A single lysine stood out in this binding site, a positive charge on a loop among aspartates and patches of nonpolar side chains. It belonged to the target, a cytochrome b5 heme-binding domain-containing protein from Selaginella moellendorffii, and the binder was a nanobody.

Target sequence: MPPPKQRNKVPFEKGFSQMDWLKLTQSHPDLAGLKGRSNRRMIAMEEVKQHRKQDDAWTVLRGRVYNITPYLNFHPGGLDMLMKAAGKDCTSLFNKYHAWVNAEFLLERCLLGALEQ

Starting nanobody: QVQLQESGGGLVMTGGSLRLSCAVSGRTFIFYPTAWFRQAPGKEREFVSGMKAFTGRTYSADSVKDRFTISRDKTKNTVYLQMNSLKPEDTAVYYCAADPSANTRGLSDPSEYDYWGQGTQVTVSS

Every structure and outcome here came from a prediction model, and none was measured in an assay. Residues are numbered sequentially along each chain, without an antibody numbering scheme.

The lysine was the target's Lys35, which the nanobody's CDR3 approached along with Asp30 and Asp56. CDR1 lay against the target's Leu24, His28, Pro29 and Phe74, while CDR2 reached from Leu24 and Pro70 to Asp55. Each variant was made from the current lead, initially the starting nanobody, and compared with it. All substitutions were in the binder.

The first variant was K52N+N103Q. In CDR2, Lys52 had formed a salt bridge with the target's Asp55, while Asn103 in CDR3 only grazed the target's Gly33 and Lys35. Predicted affinity was essentially unchanged, and the starting design stayed. Asn52 still lay against Asp55 and hydrogen-bonded to its backbone, Gln103 brushed the same aspartate, and the binder's Tyr32 lost touch with the target's His28. The new hydrogen bond may have offset the missing salt bridge.

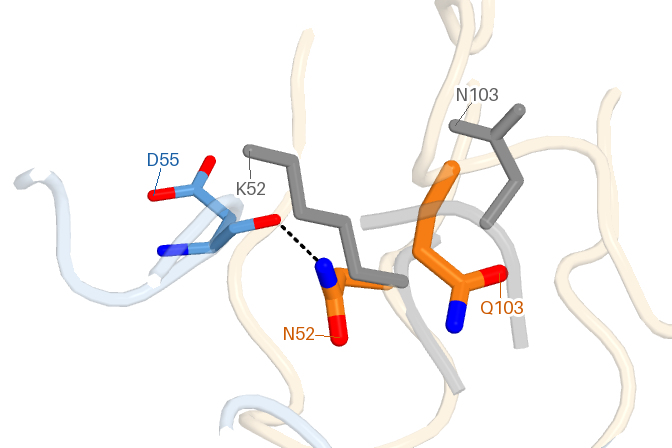
K52N+N103Q beside the target's Asp55, with the old binder laid onto the new pose; in the close-ups, old side chains are gray, new ones orange and target residues blue. Here and below, any dashes link polar atoms that lie close in one sampled model; the text counts only contacts that most of the models share.

A102G+N103L changed neighbors in CDR3. Ala102 had shared a backbone-to-backbone hydrogen bond with the target's Asp30 and rested on Leu31, whereas Asn103 hardly made contact. The pair was predicted to weaken binding and was dropped. The model could not place it confidently, so no new contacts could be read. Glycine removes a methyl group and loosens the backbone, a plausible cost, though the leucine could also have contributed.

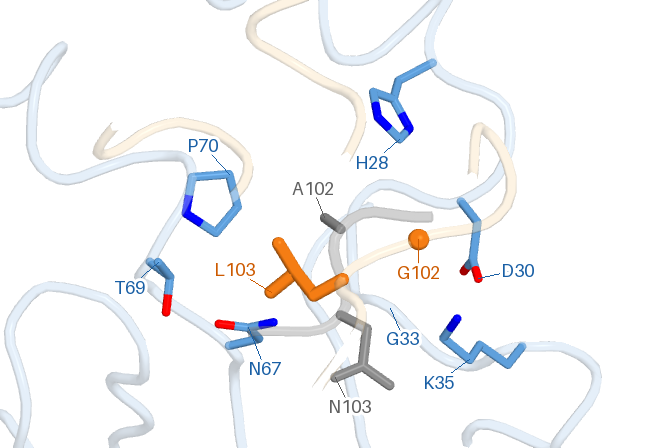
A102G+N103L, with the target's Asp30, Gly33, Lys35 and Pro70.

In S101T+E112D, both positions were in CDR3. Ser101 had hydrogen-bonded to the target's Asp30 and nestled against Asp30 and Lys35; Glu112 had reached Lys35 through a backbone hydrogen bond. The calculation disfavored this variant, and no reliable pose emerged. Threonine keeps the hydroxyl but adds a methyl branch, which may have crowded a close fit.

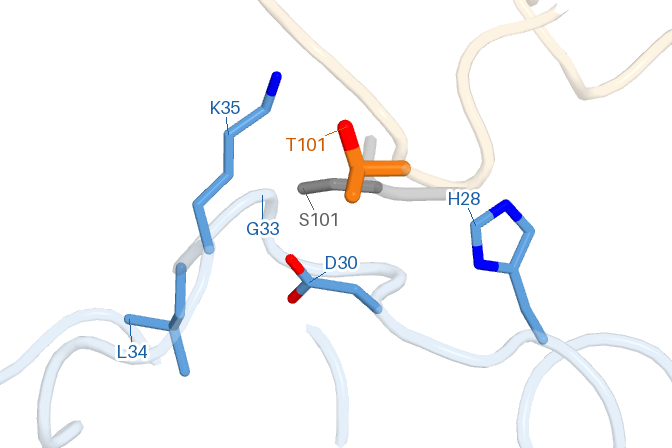
S101T near the target's Asp30, Gly33 and Lys35.

S101R replaced that same serine, the hydrogen-bond partner of the target's Asp30, on its own. Predicted affinity fell, and the lead was retained. The pose was uncertain, but here the loss belonged to one substitution. Although arginine could in principle pair with Asp30, it was probably too long for the space and brought positive charge close to Lys35.

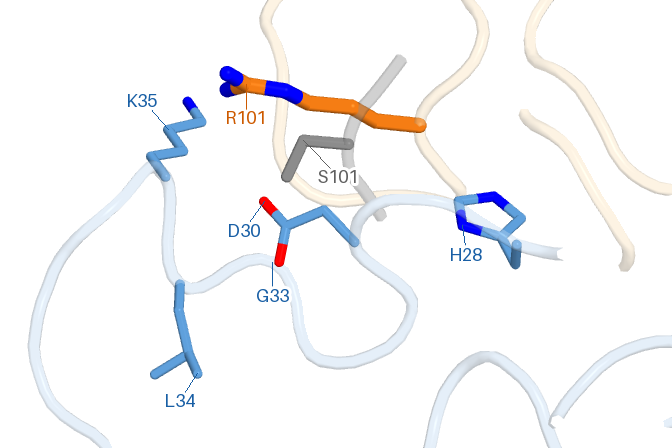
S101R near the target's Asp30, Leu34 and Lys35.

K52Q+F54L altered CDR2, where Lys52 paired with the target's Asp55. Phe54 covered the target's Leu24, Leu31 and Pro70, and its backbone hydrogen-bonded to Asn73. This variant was predicted to bind worse and was set aside without a trustworthy pose. Because Lys52 had already been replaced without an evident penalty, suspicion fell more on leucine, which offers less surface than an aromatic ring.

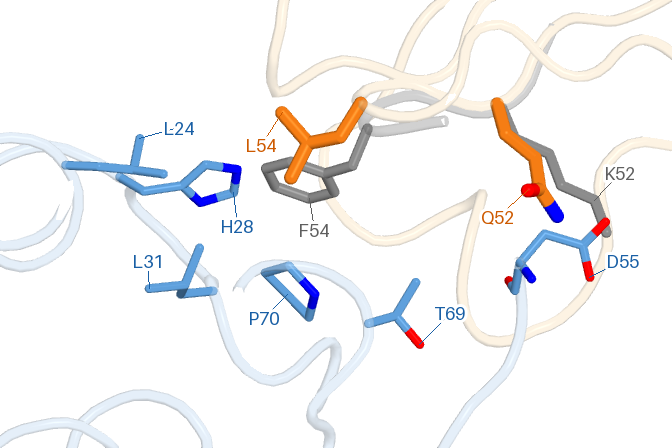
K52Q+F54L laid onto the earlier design's pose, with the target's Leu24, Leu31, Asp55 and Pro70.

F31I+A102K spanned two loops. Phe31 in CDR1 had lain against the target's Leu24 and Phe74, with a backbone hydrogen bond to His28, and Ala102 had adjoined Asp30 and Leu31. The variant was predicted to bind more weakly and was not kept. Its placement was unclear. Isoleucine may have covered the nonpolar patch poorly, or lysine may have overfilled the alanine's space.

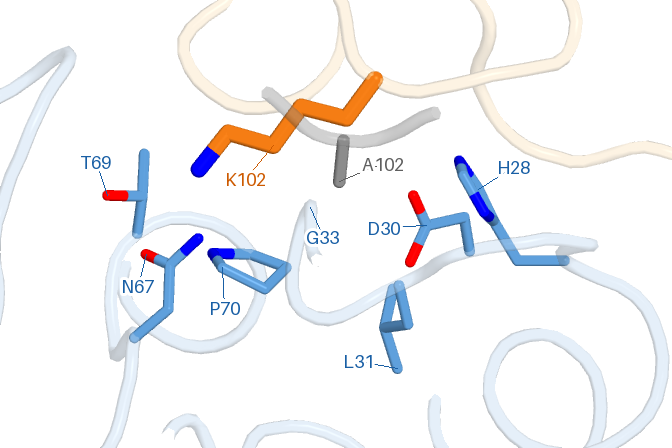
A102K with the target's Asp30, Leu31 and Pro70.

Y32V+F54L exchanged two aromatic rings for smaller aliphatic groups. Tyr32 in CDR1 had rested on the target's His28 and Pro29, and Phe54 on Leu24, Leu31 and Pro70. Predicted affinity fell, leaving the starting design in place. No dependable complex was produced. Flat rings pack well against proline and histidine, so either replacement could have given up useful contact.

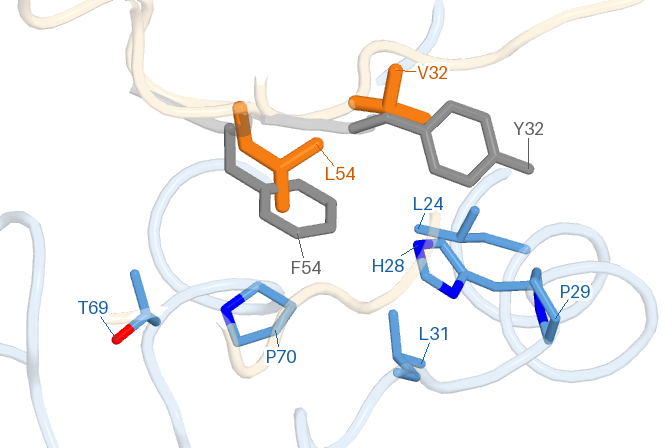
Y32V+F54L laid onto the earlier design's pose, with the target's Leu24, His28, Pro29 and Pro70.

P100R+E112D returned to CDR3. Pro100 had only skimmed the target's His28, Pro29 and Asp30, and Glu112 had its backbone hydrogen bond to Lys35. This variant was predicted to bind far more tightly and became the current lead. Arg100 settled against Pro29 and Asp112 kept the bond to Lys35, although the binder's Phe54 lost its bond to the target's Asn73. Arginine's reach, or the removal of proline's backbone constraint, may have helped, but neither substitution was tested alone. The result also made S101T the likelier liability in the earlier S101T+E112D pair.

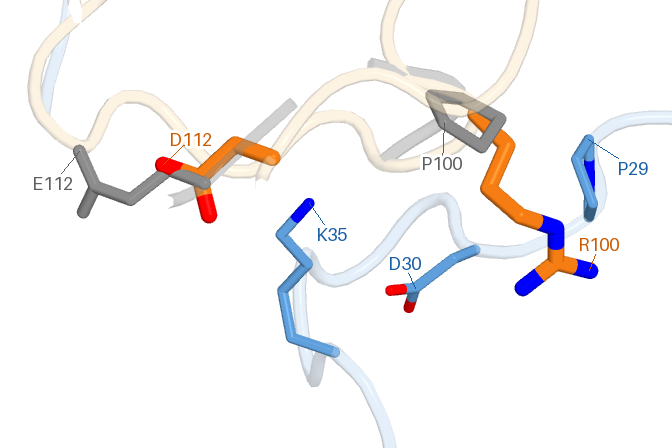
P100R+E112D with the target's Pro29, Asp30 and Lys35.

F54I+D99Y was built on this lead, in which Phe54 contacted the target's Leu24 and Pro70, and Asp99 in CDR3 formed a salt bridge with Lys35. The calculation strongly disfavored it, and it was discarded. The model found no convincing pose. Tyrosine cannot supply the negative charge, and branched isoleucine is a poor mimic of a flat ring; either could explain the loss.

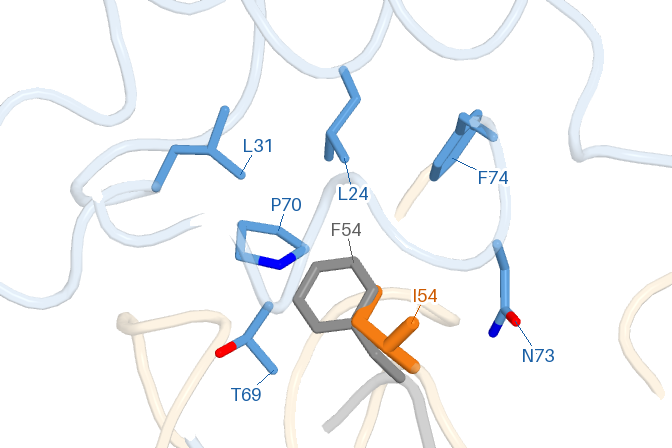
F54I with the target's Leu24, Pro70, Asn73 and Phe74.

R105Y+D112N removed two charges from CDR3. Arg105 had sat near the target's Arg37, a like charge, and Asp112 had made the backbone hydrogen bond to Lys35. Predicted affinity held about level, so the lead did not change. Tyr105 found no consistent partner, while Asn112 preserved the bond. A backbone interaction can survive a side-chain change, which probably explains the tolerance at 112. Removing the possible repulsion brought no visible net benefit.

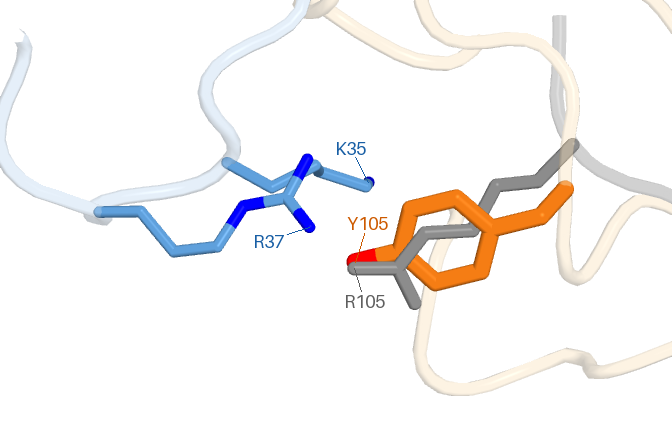
R105Y with the target's Lys35 and Arg37.

F31L+S101G revisited Phe31, which touched the target's Leu24 and Phe74 and bonded to His28, and Ser101, which bonded to Asp30 beside Lys35. The pair was predicted to weaken binding greatly and was rejected, with its pose unresolved. Leucine lacks the ring and glycine the hydroxyl, so both plausibly surrendered contacts, in unknown proportion.

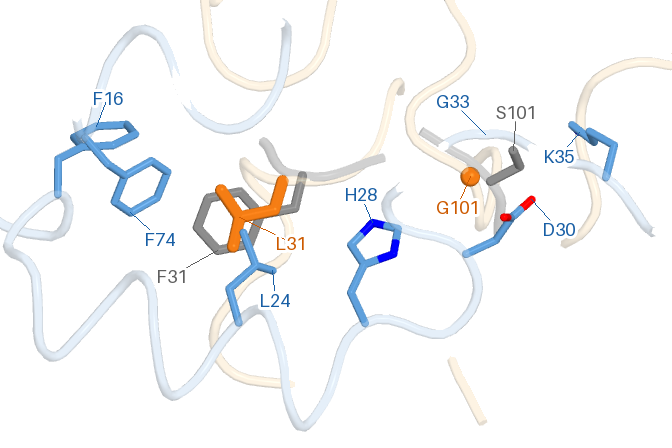
F31L+S101G with the target's Leu24, His28, Asp30, Lys35 and Phe74.

F54M+R100I replaced the ring lying on the target's Leu24 and Pro70 and the arginine lying on Pro29. Predicted affinity fell sharply, and the lead stood. No credible arrangement was obtained. Both new residues are hydrophobic, but flexible methionine may not have reproduced the ring's shape, and isoleucine lacks arginine's length and charge.

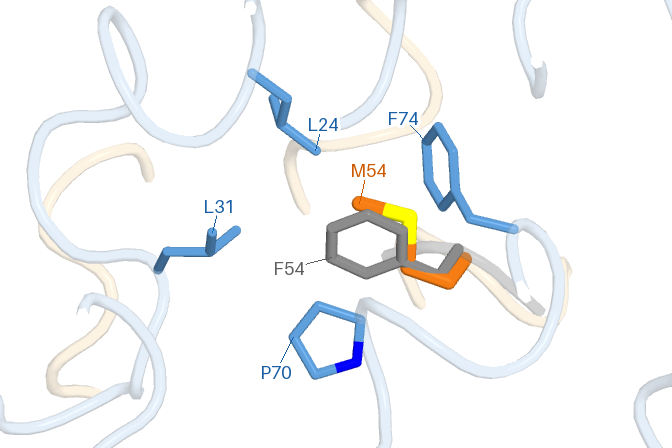
F54M laid onto the earlier design's pose, with the target's Leu24, Leu31, Pro70 and Phe74.

R27T+F54Y paired a CDR1 substitution with one in CDR2. The binder's Arg27 had hydrogen-bonded to the backbone of the target's Ser27, while Phe54 sat on Leu24 and Pro70. This variant was predicted to bind much worse and went no further. Without a secure pose the cause stayed open: threonine may have been too short to reach Ser27, or tyrosine's hydroxyl may have been unwelcome in nonpolar surroundings.

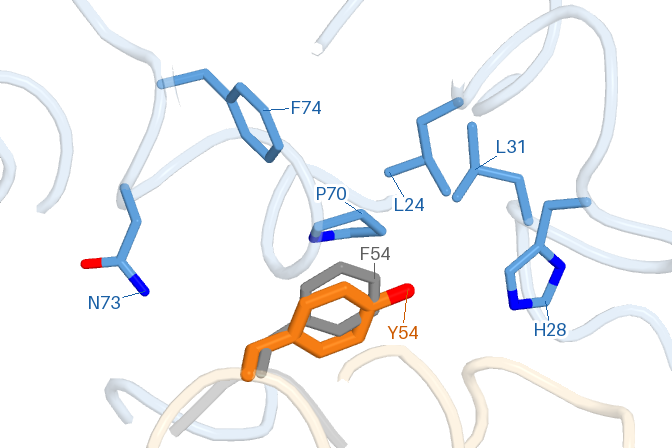
F54Y with the target's Leu24, Pro70, Asn73 and Phe74.

T55I changed only the binder's Thr55, a CDR2 residue that had leaned on the target's Asp55. Predicted affinity rose, and the variant became the current lead. Ile55 contacted the target's Gln54, and the binder's Arg57 gained packing against Asp55. Isoleucine keeps threonine's branched shape with more nonpolar surface, which likely fitted the carbon portion of the glutamine.

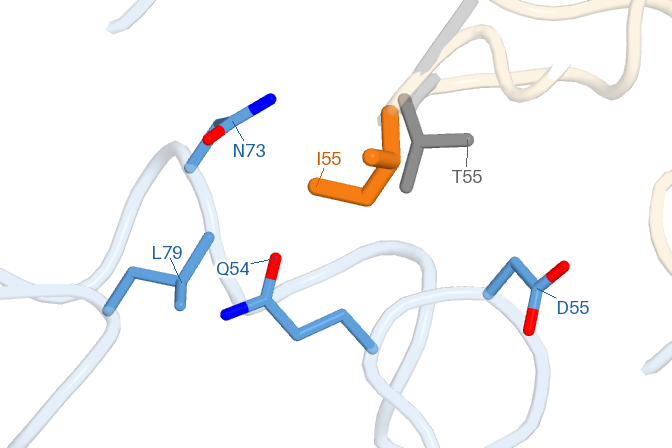
T55I with the target's Gln54, Asp55, Asn73 and Leu79.

R57T+D109R followed. Arg57 in CDR2 had pressed against the target's Asp55 in a salt bridge, and Asp109 in CDR3 had no regular contact. The pair was predicted to strengthen binding and was carried forward. Thr57 hydrogen-bonded to Asp55 and stayed close against it, while Arg109 had no steady partner. Elsewhere in the binder, Thr104 gained a hydrogen bond to the target's Asp56 and contact with Thr69, and Leu107 met Lys35. A shorter residue at 57 may have let the loops settle closer, although an indirect effect of Arg109 could not be excluded.

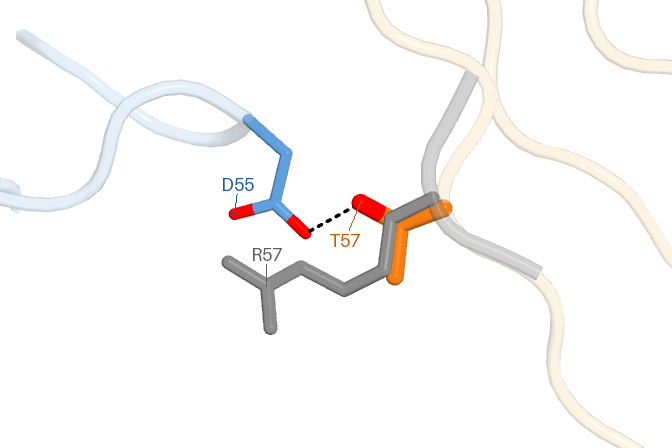
R57T beside the target's Asp55.

I55T+A102H restored threonine where the binder's Ile55 now touched the target's Gln54 and Asp55, and replaced Ala102, still bonded to Asp30 and resting on Leu31. The variant was predicted to bind far more weakly and was not adopted. Its pose was indeterminate. The reversion probably cost something, but earlier leads had accommodated Thr55, which pointed to the bulky histidine as the larger problem.

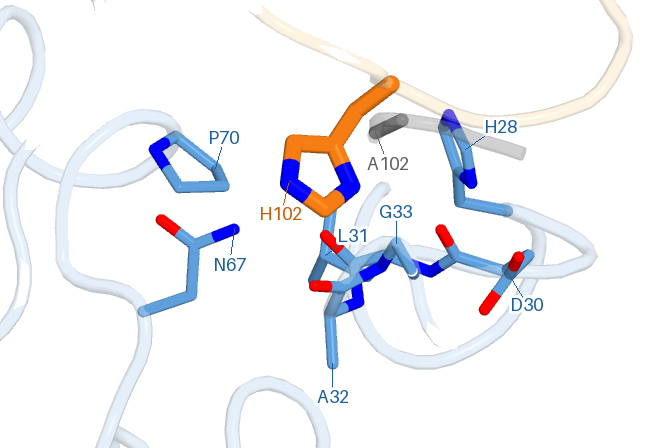
A102H with the target's Asp30, Leu31, Gly33 and Pro70.

D99S+S101E moved a negative charge along CDR3. Asp99 had been salt-bridged to the target's Lys35, and Ser101 hydrogen-bonded to Asp30. It was heavily disfavored by the calculation, and the lead remained. The model gave no firm placement. Serine forfeited the charge pair, and glutamate probably put both bulk and like charge beside Asp30.

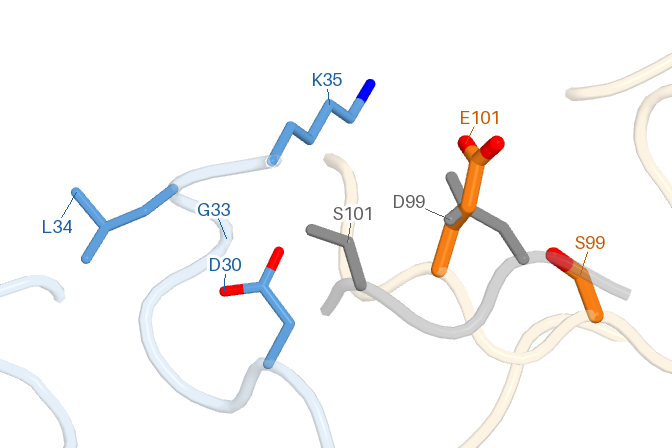
D99S+S101E with the target's Asp30, Gly33, Leu34 and Lys35.

The best design overall thus carried T55I+R57T+P100R+D109R+E112D. It was predicted to bind far better than the starting nanobody, with a confidently modelled interface.

Final nanobody: QVQLQESGGGLVMTGGSLRLSCAVSGRTFIFYPTAWFRQAPGKEREFVSGMKAFIGTTYSADSVKDRFTISRDKTKNTVYLQMNSLKPEDTAVYYCAADRSANTRGLSRPSDYDYWGQGTQVTVSS

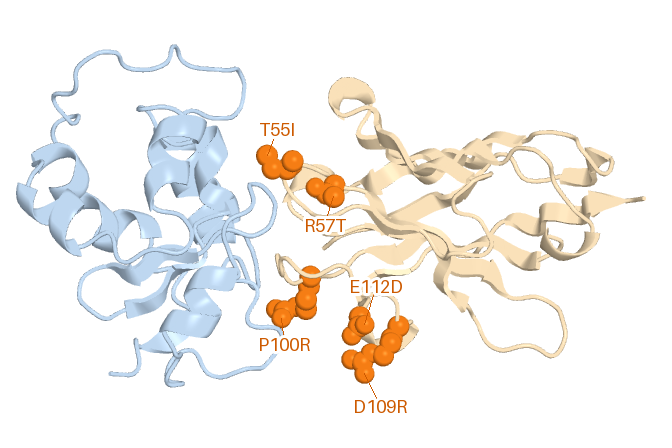
The whole final complex, with the target pale blue, the binder pale orange and side chains that differ from the start as orange spheres.

On the target's nonpolar surfaces, the predictions favored keeping the binder's aromatic rings: Phe31 against Leu24 and Phe74, Tyr32 against His28 and Pro29, and Phe54 against Leu24 and Pro70. Every variant that replaced one was disfavored, even with tyrosine at 54, though each carried a second substitution.

Along the target's Asp30 to Lys35 loop, they favored a close CDR3 fit, with acidic Asp99 opposite Lys35, a small hydroxyl at Ser101 for Asp30, and Ala102 beside Leu31. Arg100 on the target's Pro29 came with the largest predicted gain, shared with E112D, while position 112 kept its backbone bond as glutamate, aspartate or asparagine. Around the target's Gln54, Asp55 and Asp56, the preferred binder offered nonpolar Ile55 and short hydrogen-bonding Thr57 and Thr104. It retained Lys52, although neither original salt bridge to Asp55 appeared indispensable by itself.

The changes to avoid, according to these predictions, were larger side chains or glycine at 101 and 102, loss of the charge at 99, and aliphatic replacements for the rings. Of these warnings, only the one against arginine at 101 rested on an isolated substitution.